# Shaping a minibinder for a Kribbella universal stress protein

The target, a universal stress protein from Kribbella: MTSTRPGTNHYERGDAMRAYGYIRKHFLMAEIELANARKLIVDAAQAHGAELVAIHVEEIETSPEAFHDLLAVVMQEVQRMIITPHLQHLEVAGDPSSVRQRLESNGITIVVAD

The starting design, a minibinder of 63 residues: NLRFLYFLLYLIRYKKISYEEYLKVREYAKKYGEKYAKEFSDAEIAQFELMLDLYGDAVKKNQ

Predicted complex (target, then binder):
Amino acid sequence: MTSTRPGTNHYERGDAMRAYGYIRKHFLMAEIELANARKLIVDAAQAHGAELVAIHVEEIETSPEAFHDLLAVVMQEVQRMIITPHLQHLEVAGDPSSVRQRLESNGITIVVAD
Amino acid sequence: NLRFLYFLLYLIRYKKISYEEYLKVREYAKKYGEKYAKEFSDAEIAQFELMLDLYGDAVKKNQ
């Protein structure tokens, strides 16, 4: 008797993209707003079939050290994905659309989960 | 070390330097990275170069 395992439609899910969330927390952001932002990121990762590894949260009144740390880990990935709740969160070095374009030209998939 | 490189990124982001000044800082950062290359992983170098490019884009746009 040979042992066989039935195949599944999701057999290749082991190649799922690893994703990282990014939120810029401003001083007026309520705890519920932060929780909603985290939920948007979680839901977007699930919708893309991505494993959400971590969510990096930046304090608005500091340098973008959390963004720098985020890039350090993302650049180690084979398939690179950043998820943010709104494009405005990418205003880390200037115009957020220009930042998105540069990140995408460097092989980073940007998901805006608004 | 990585702290010094972050200081250079801070200068570019917050001191309203000209694009010509940015190019000098970028060249200095490149020489620093080459001098201490064994202290950085390939991913750290790629991350830093991406940040230099991001900040350079902002400086050029505001020129």
């Amino acid at each position: 008797m040979t042992s066989t395992r039935p195949g599944t439609n999701h057999y290749e899910r082991g190649d799922a993209m690893r994703a990282y969330g990014y939120i810029r927390k401003h001083f007026l952001m309520a705890e519920i707003e932060l929780a909603n932002a985290r939920k948007l990121i979680v839901d977007a990762a699930q919708a893309h079939g991505a494993e959400l590894v971590a969510i990096h949260v930046e304090e608005i009144e500091t340098s973008p050290e959390a963004f720098h740390d985020l890039l350090a880990v993302v650049m180690q990935e084979v398939q690179r994905m950043i998820i943010t709740p709104h494009l405005q969160h990418l205003e880390v070095a200037g115009d957020p659309s220009s930042v998105r374009q540069r990140l995408e030209s460097n092989g980073i998939t940007i998901v805006v989960a608004d | 070390n990585l702290r010094f490189l972050y200081f250079l990124l801070y200068l570019i982001r917050y001191k309203k330097i000209s694009y010509e000044e940015y190019l000098k800082v970028r060249e200095y950062a490149k020489k620093y990275g080459e001098k201490y290359a064994k202290e950085f992983s390939d991913a750290e170098i790629a991350q830093f170069e991406l940040m230099l490019d991001l900040y350079g884009d902002a400086v050029k746009k505001n020129q």

The site on the target spanned two helical stretches, one bearing F67, H68, L71, A72, M75 and Q76, the other V99, R102, L103 and N106. Loops around P64 and A93 bordered them. The binder laid its third helix across this surface, with Q47, L50, M51, L54 and Y55 along the middle, A43 at one end, and the charged D53, D57 and K61 toward target R102 and D95. Its first helix contributed Y6 and R13.

All structures and changes in binding described here came from computation, with none measured in an experiment. Each mutant carried one or more swaps in the binder and was compared with the working design, the best one up to that point.

## The third helix and its flanks

A46Y/K61N was predicted to impair binding. Binder A46 had only grazed target M75, whereas the tyrosine rested against it and hydrogen-bonded to target N106. However, binder K61 gave up its salt bridge to target D95 for a glancing contact with target S98, and binder A43 lost touch with target Q76. These losses may have outweighed the new packing, and the starting design was kept.

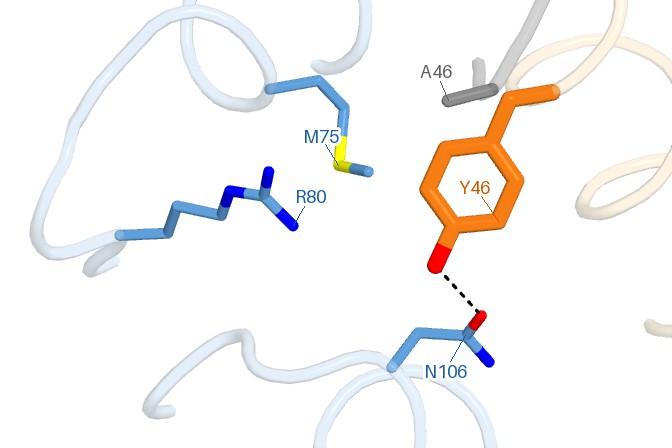
Binder swap A46Y is shown with the old side chain in gray, the new one in orange, and target M75, R80 and N106 in blue. Throughout, dashed lines are the polar contacts of just the one model drawn; a bond that most other predictions lack is treated as absent in the text.

R13N/D53E/L54F/D57Y severely impaired predicted binding. Binder R13 had touched target P64 and hydrogen-bonded to the backbone of target V92, while binder D53, L54 and D57 had all engaged target R102. The mutant could not be placed reliably on the target, so its contacts were unknown and no single swap could be blamed.

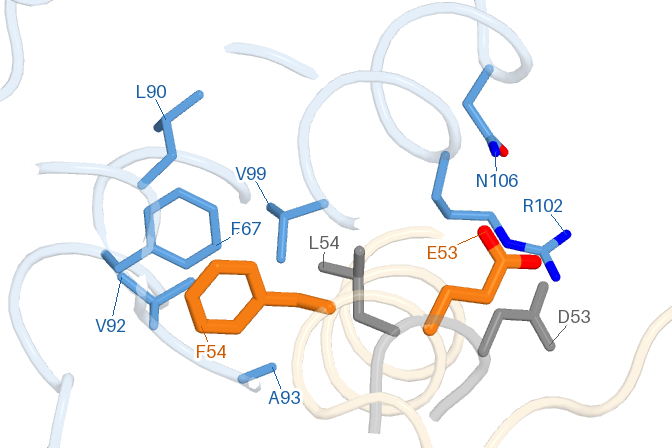
L54F and D53E are overlaid on the working design's pose, near target F67, V99, R102 and N106.

A46L/L50I was expected to impair binding. The leucine at binder position 46 made fuller contact with target M75. Binder L50, though, had reached target L71, R102, L103 and N106, and isoleucine kept only N106 of these while picking up M75. Branching closer to the backbone may have cost it the reach to span both target helices, although this swap was not tested alone.

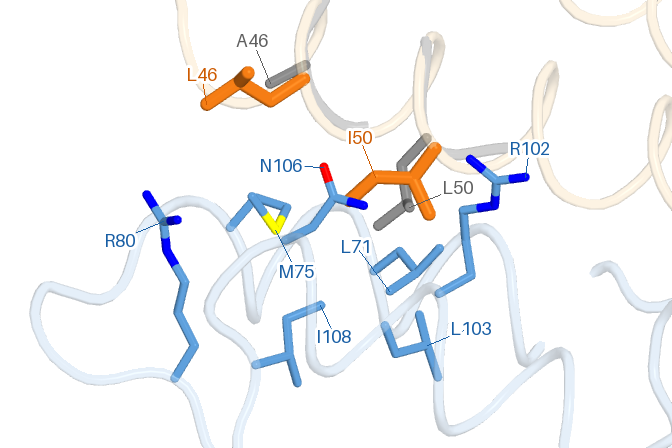
L50I and A46L appear with target L71, M75, R102, L103 and N106.

## The center of the site, between target H68 and R102

L54E alone was predicted to impair binding greatly. The binder's leucine had lain against target V99 and R102, and with glutamate no dependable bound arrangement emerged. An acid might seem a natural partner for arginine, but the cost of stripping water from a carboxylate beside a valine probably exceeded any attraction.

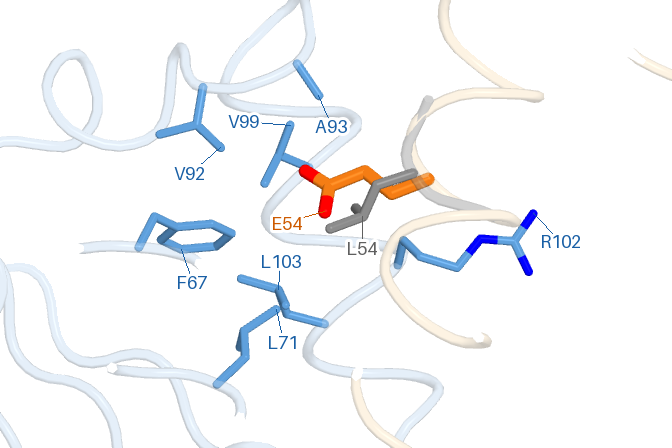
L54E is superimposed on the working design's pose, among target F67, L71, V99 and R102.

Y55F impaired binding in the prediction. Binder Y55 had hydrogen-bonded to target H68 and leaned on target A93. Phenylalanine retained the ring and lacked only the hydroxyl, yet the binder's placement became uncertain. This suggested that the hydrogen bond helped to position the helix.

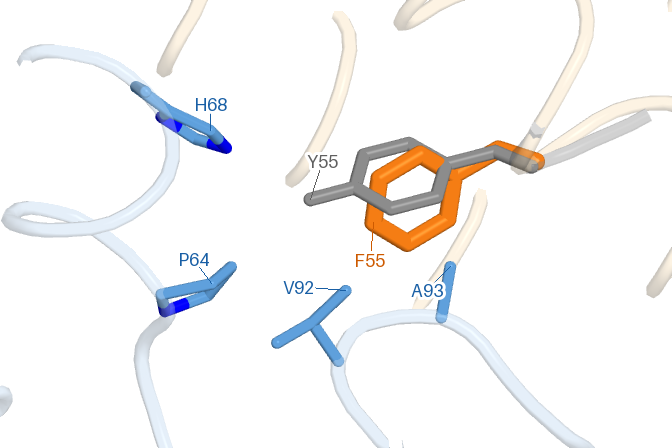
Y55F is drawn beside target P64, H68, V92 and A93.

L54I was predicted to improve binding, and this mutant became the working design. Isoleucine preserved the contacts with target V99 and R102 and also reached target F67. Nearby, binder D53 gained a salt bridge to target R102, and binder D57 settled against the same arginine. Since leucine and isoleucine are equal in size and similarly nonpolar, the benefit most likely came from shape.

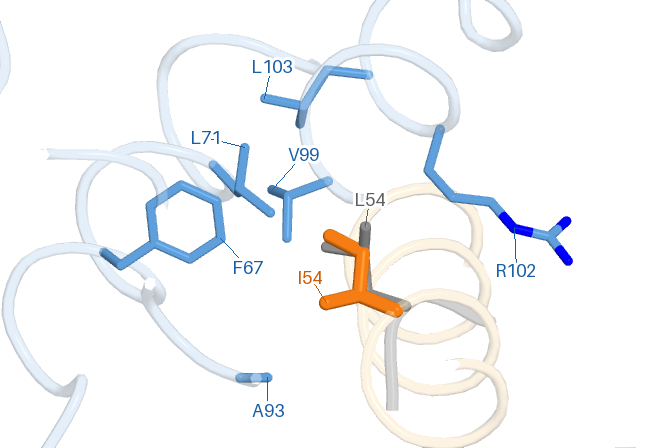
L54I is shown amid target F67, L71, V99, R102 and L103.

With D57W, modelled binding was sharply impaired. Binder D57 had both touched target R102 and formed a salt bridge with it, while the mutant had no trustworthy position on the target. Tryptophan can stack on arginine, but here a bulky neutral ring was apparently a poor substitute for a small acid.

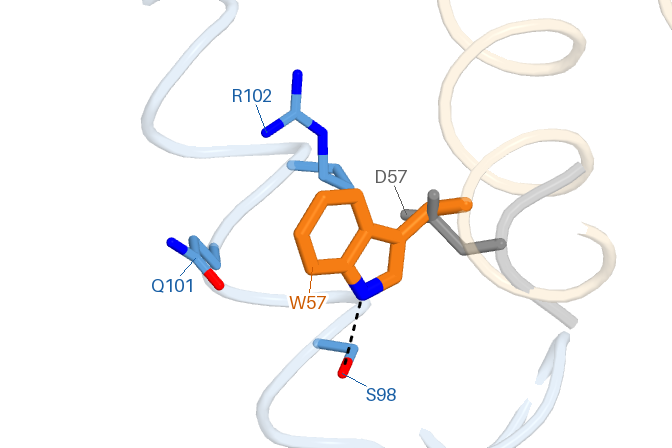
D57W appears next to target S98, Q101 and R102.

Y55A/D57E was also predicted to impair binding greatly. Alanine removed the ring and hydroxyl with which binder Y55 had met target A93 and H68. Glutamate kept the charge facing target R102, on a longer side chain. The complex was too uncertain to interpret, and although the earlier Y55F result made the missing tyrosine a plausible cause, D57E may have contributed.

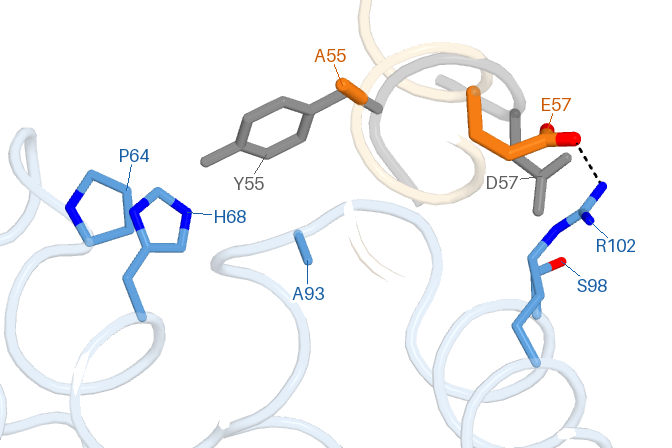
Y55A and D57E are displayed with target H68, A93, S98 and R102.

R13K/Y55R brought a large impairment in computed binding. Binder K13 still touched target P64 but lacked the arginine's hydrogen bond to the backbone of target V92. Binder R55 found no lasting partner, leaving the tyrosine's contacts with target H68 and A93 unreplaced. Binder L50 gained target M75, but binder I54 and A58 came away from target F67 and A93, respectively. The pattern suggested that this end of the third helix had loosened.

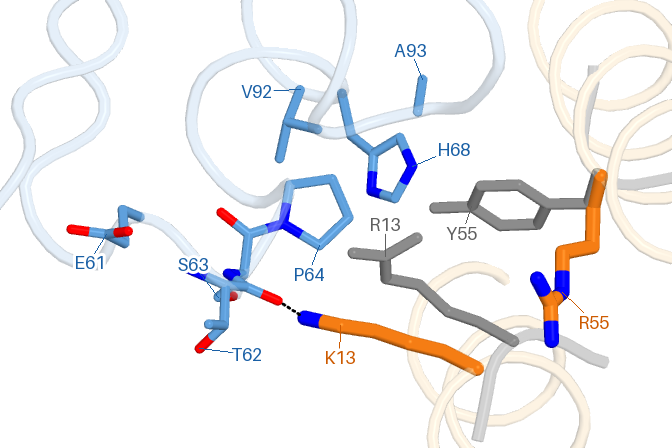
R13K and Y55R are shown near target P64, H68, V92 and A93.

## Along the target helices, from Q76 across to V99

A43W/Q47M/I54Y/Y55I was predicted to impair binding severely. It put large rings where binder A43 had met target M75 and Q76 and where binder I54 had fitted against target F67, V99 and R102. It also removed the hydrogen bonds from binder Q47 and Y55 to target H68. Crowding and lost polar contacts were both possible causes, but no reliable structure was available to separate them.

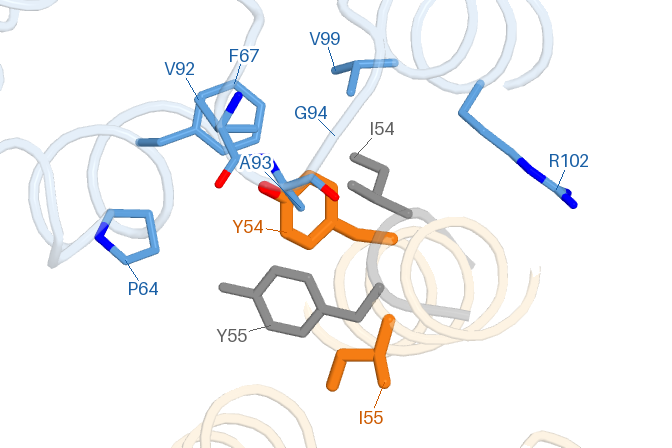
I54Y and Y55I are laid over the working design's pose, with target F67, A93, V99 and R102.

For R13K/A43D/Q47L/D57N, the prediction was again heavily impaired binding. Binder Q47 had hydrogen-bonded to the backbone of target H68 while lying against target L71, A72 and M75, and a leucine side chain cannot make that bond. D57N neutralized a partner of target R102, A43D put a charge beside target M75, and R13K shortened the side chain that had reached target V92. The binding geometry was unresolved, as was each swap's share of the loss.

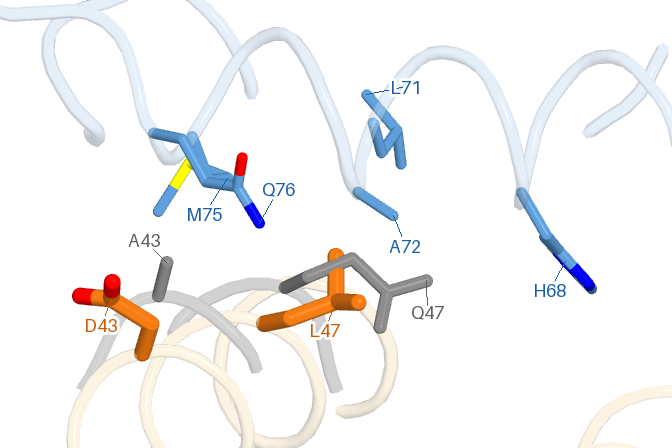
Q47L and A43D are drawn along target H68, L71, A72, M75 and Q76.

M51E/A58V was expected to impair binding by a wide margin. Binder M51 had nestled among target F67, H68 and L71, and binder A58 had sat against target A93. The mutant found no convincing way to sit on the site. A charge in that largely nonpolar patch was a likely reason, though valine may also have crowded the target loop.

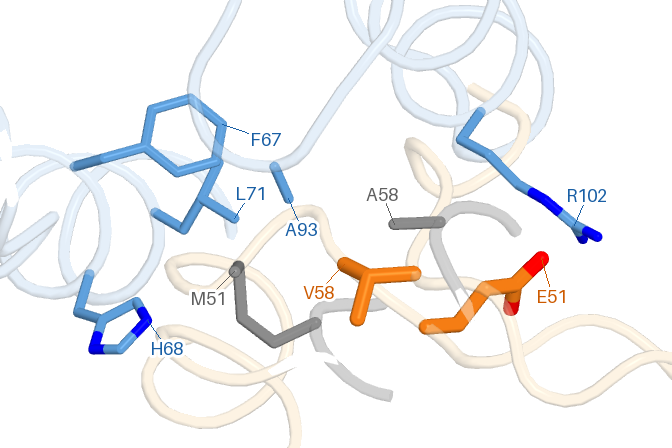
M51E and A58V are mapped onto the working design's pose, beside target F67, H68, L71 and A93.

I54K by itself greatly impaired predicted binding. The isoleucine's packing with target F67, V99 and R102 gave way to an ill-defined complex. Repulsion from the arginine may have played a part, but glutamate had also fared badly at this binder position. The simpler inference was that the spot suited neither charge.

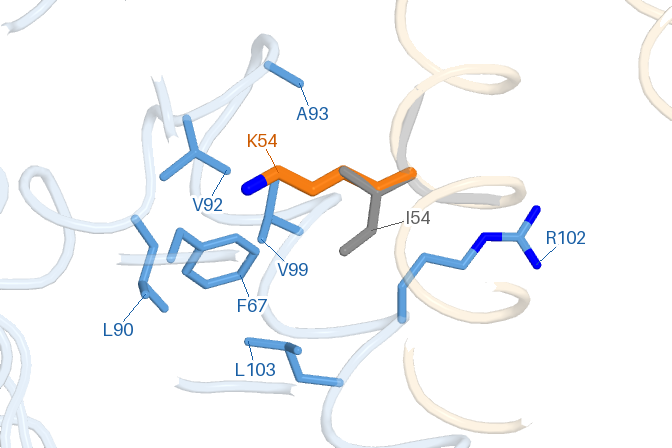
I54K is overlaid on the working design's pose, with target F67, V99, R102 and L103.

L50N/D57Q was computed to impair binding severely. Binder L50 had contacted target L71, R102 and N106, and binder D57 had paired with the charge of R102. No new contacts could be assigned with confidence. Neutral amides offer neither a leucine's nonpolar surface nor an aspartate's charge, so either swap could have been costly.

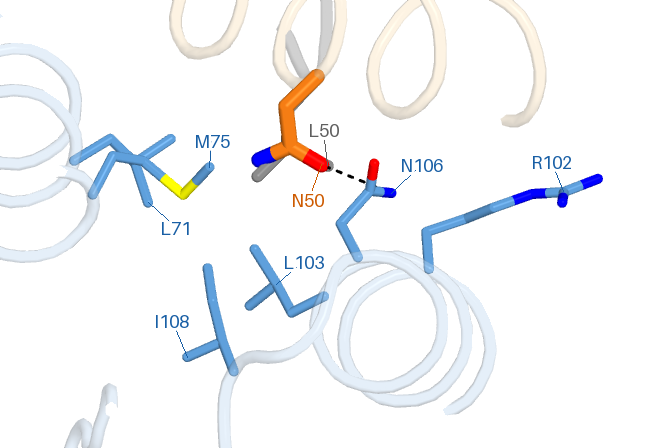
L50N is shown among target L71, M75, R102, L103 and N106.

## The rim at target E65 and the surface around H68

Y10R/Y36H was predicted to improve binding, and both swaps were carried forward. Binder Y10, on the first helix, had made no consistent contact, whereas arginine formed a salt bridge with target E65. Position 36, on the binder's second helix, had no stable target partner before or after. Binder D57 lost its packing against target R102 but kept the salt bridge. The new charge pair at the rim was the most visible explanation, although an effect of Y36H could not be excluded.

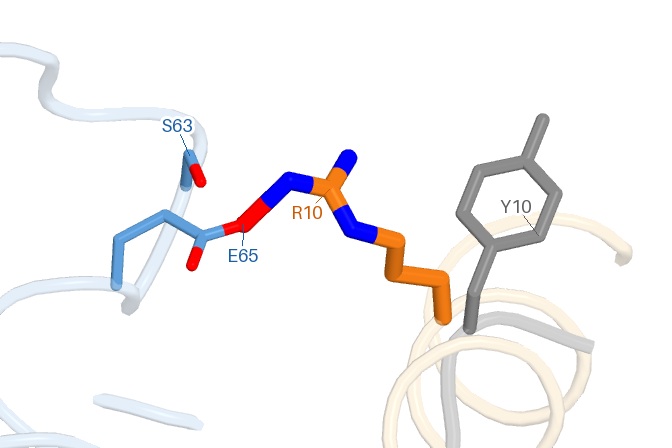
Y10R appears with target S63 and E65.

A46M/Q47F/Y55V/A58Q strongly impaired modelled binding. The mutant lacked both binder side chains that had hydrogen-bonded to target H68, Q47 and Y55. It also enlarged the alanines facing target M75 and A93. Its placement was too doubtful to show which change mattered most.

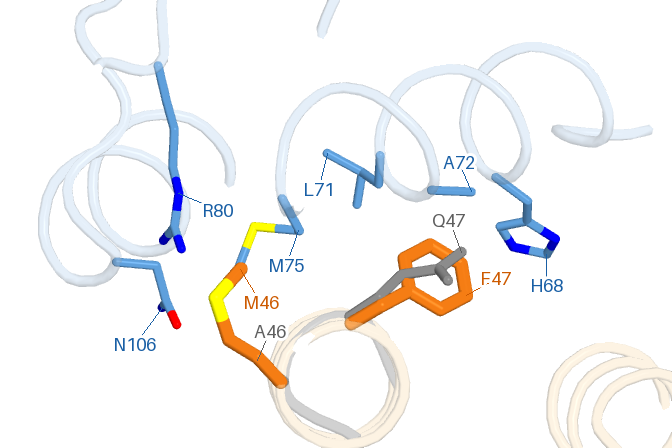
Q47F and A46M are superimposed on the working design's pose, near target H68, L71, A72 and M75.

Y6F/R13A/Y14K/M51L improved predicted binding and became the working design. Binder F6 still lay against target H68, and binder L51 kept the methionine's contacts with target F67, H68 and L71. Binder Y55 gained packing against H68 as binder L9 lost it. R13A gave up contacts with target P64 and V92 but removed a positive charge near target R24. Y14K gave up packing against target T62 and hydrogen bonds to the backbone of target T62 and S63.

Relief of charge repulsion or a better fit around target H68 may have helped, but the contacts did not clearly explain the gain. The result did suggest that the loop contacts of binder R13 and Y14 were dispensable in this combination.

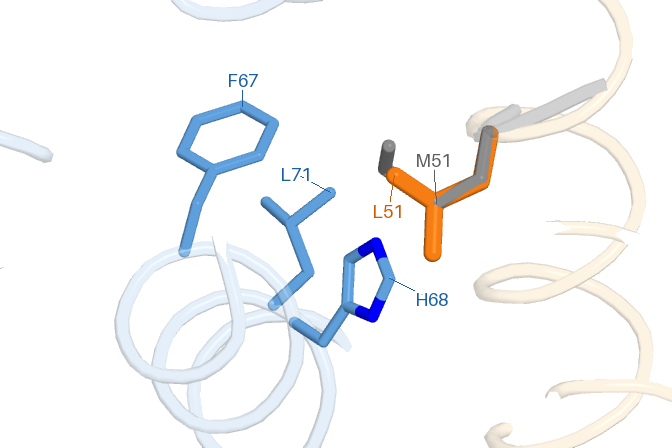
M51L is drawn against target F67, H68 and L71.

## The edges near target Q76 and N106

A43V/Q47M/Y55K/D57I was predicted to impair binding greatly. It replaced the binder's hydrogen-bonding partners for target H68, removed an acid from beside target R102, and added bulk against target M75 and Q76. No credible bound structure resulted. The outcome agreed with earlier mutants at binder positions 47, 55 and 57, without singling out any of them.

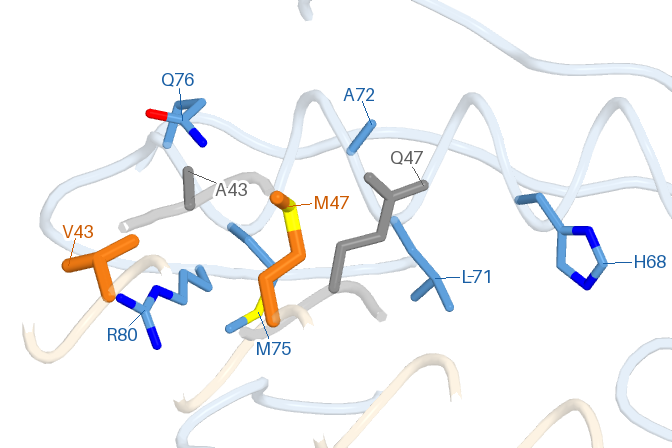
Q47M and A43V are displayed beside target H68, L71, A72, M75 and Q76.

L5V/D53E was expected to impair binding. Binder E53 kept the aspartate's packing and salt bridge with target R102 and added a hydrogen bond to target N106, while binder D57 regained packing against R102. Neither residue at binder position 5 held on to the target. The contacts therefore did not account for the loss, which might have reflected glutamate's greater flexibility or valine's weaker preference for a helix.

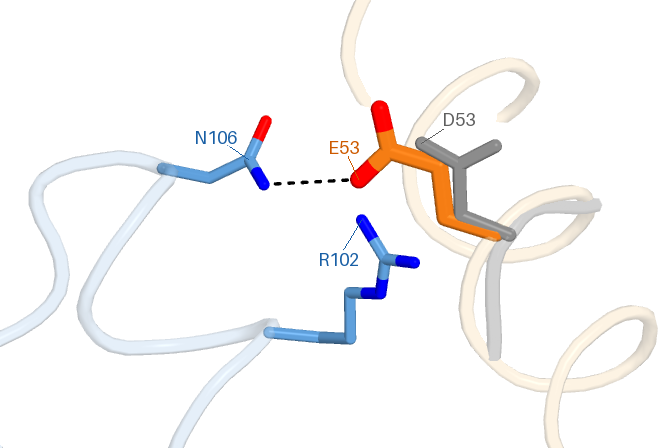
D53E is shown with target R102 and N106.

## The interface as a whole

The best design overall combined L54I, Y10R/Y36H and Y6F/R13A/Y14K/M51L, and was predicted to bind far better than the starting design, with a confidently modelled interface.

Its sequence: NLRFLFFLLRLIAKKKISYEEYLKVREYAKKYGEKHAKEFSDAEIAQFELLLDIYGDAVKKNQ

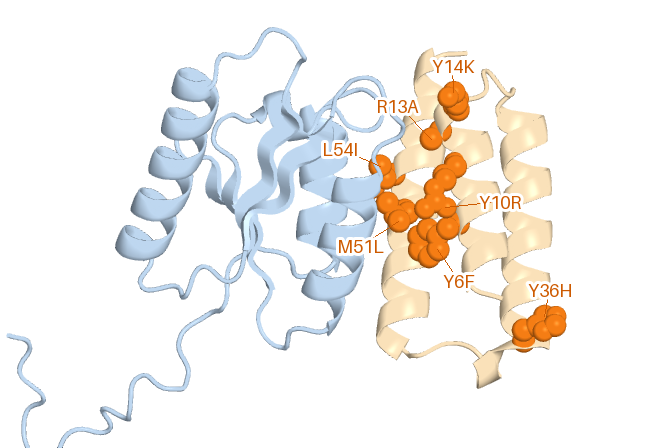
The whole final complex is shown with the target in pale blue, the binder in pale orange, and side chains that differ from the start as orange spheres.

The predictions favored a nonpolar center on the binder's third helix, with leucine at 50, leucine or methionine at 51, and isoleucine at 54 covering target F67, L71, V99 and L103. The evidence was clearest at binder position 54, where isoleucine outperformed leucine and either charge was very costly.

Around that center, they favored specific polar partners. Binder position 55 did best as tyrosine, whose hydroxyl bonded to target H68. Binder Q47 reached the backbone of the same histidine, although its importance was inferred only from combined swaps. Aspartates at binder positions 53 and 57 matched target R102, and arginine at binder position 10 matched target E65. The favored design also kept an aromatic ring at 6 against target H68, and alanines at 43, 46 and 58, which were enlarged only in mutants that fared worse.

The predictions argued against putting charged or polar side chains in the nonpolar center, replacing binder Y55, or trading binder D57 for a bulky neutral residue. They also cautioned against judging a design by added hydrogen bonds, since both mutants that gained one to target N106 were predicted to bind less well.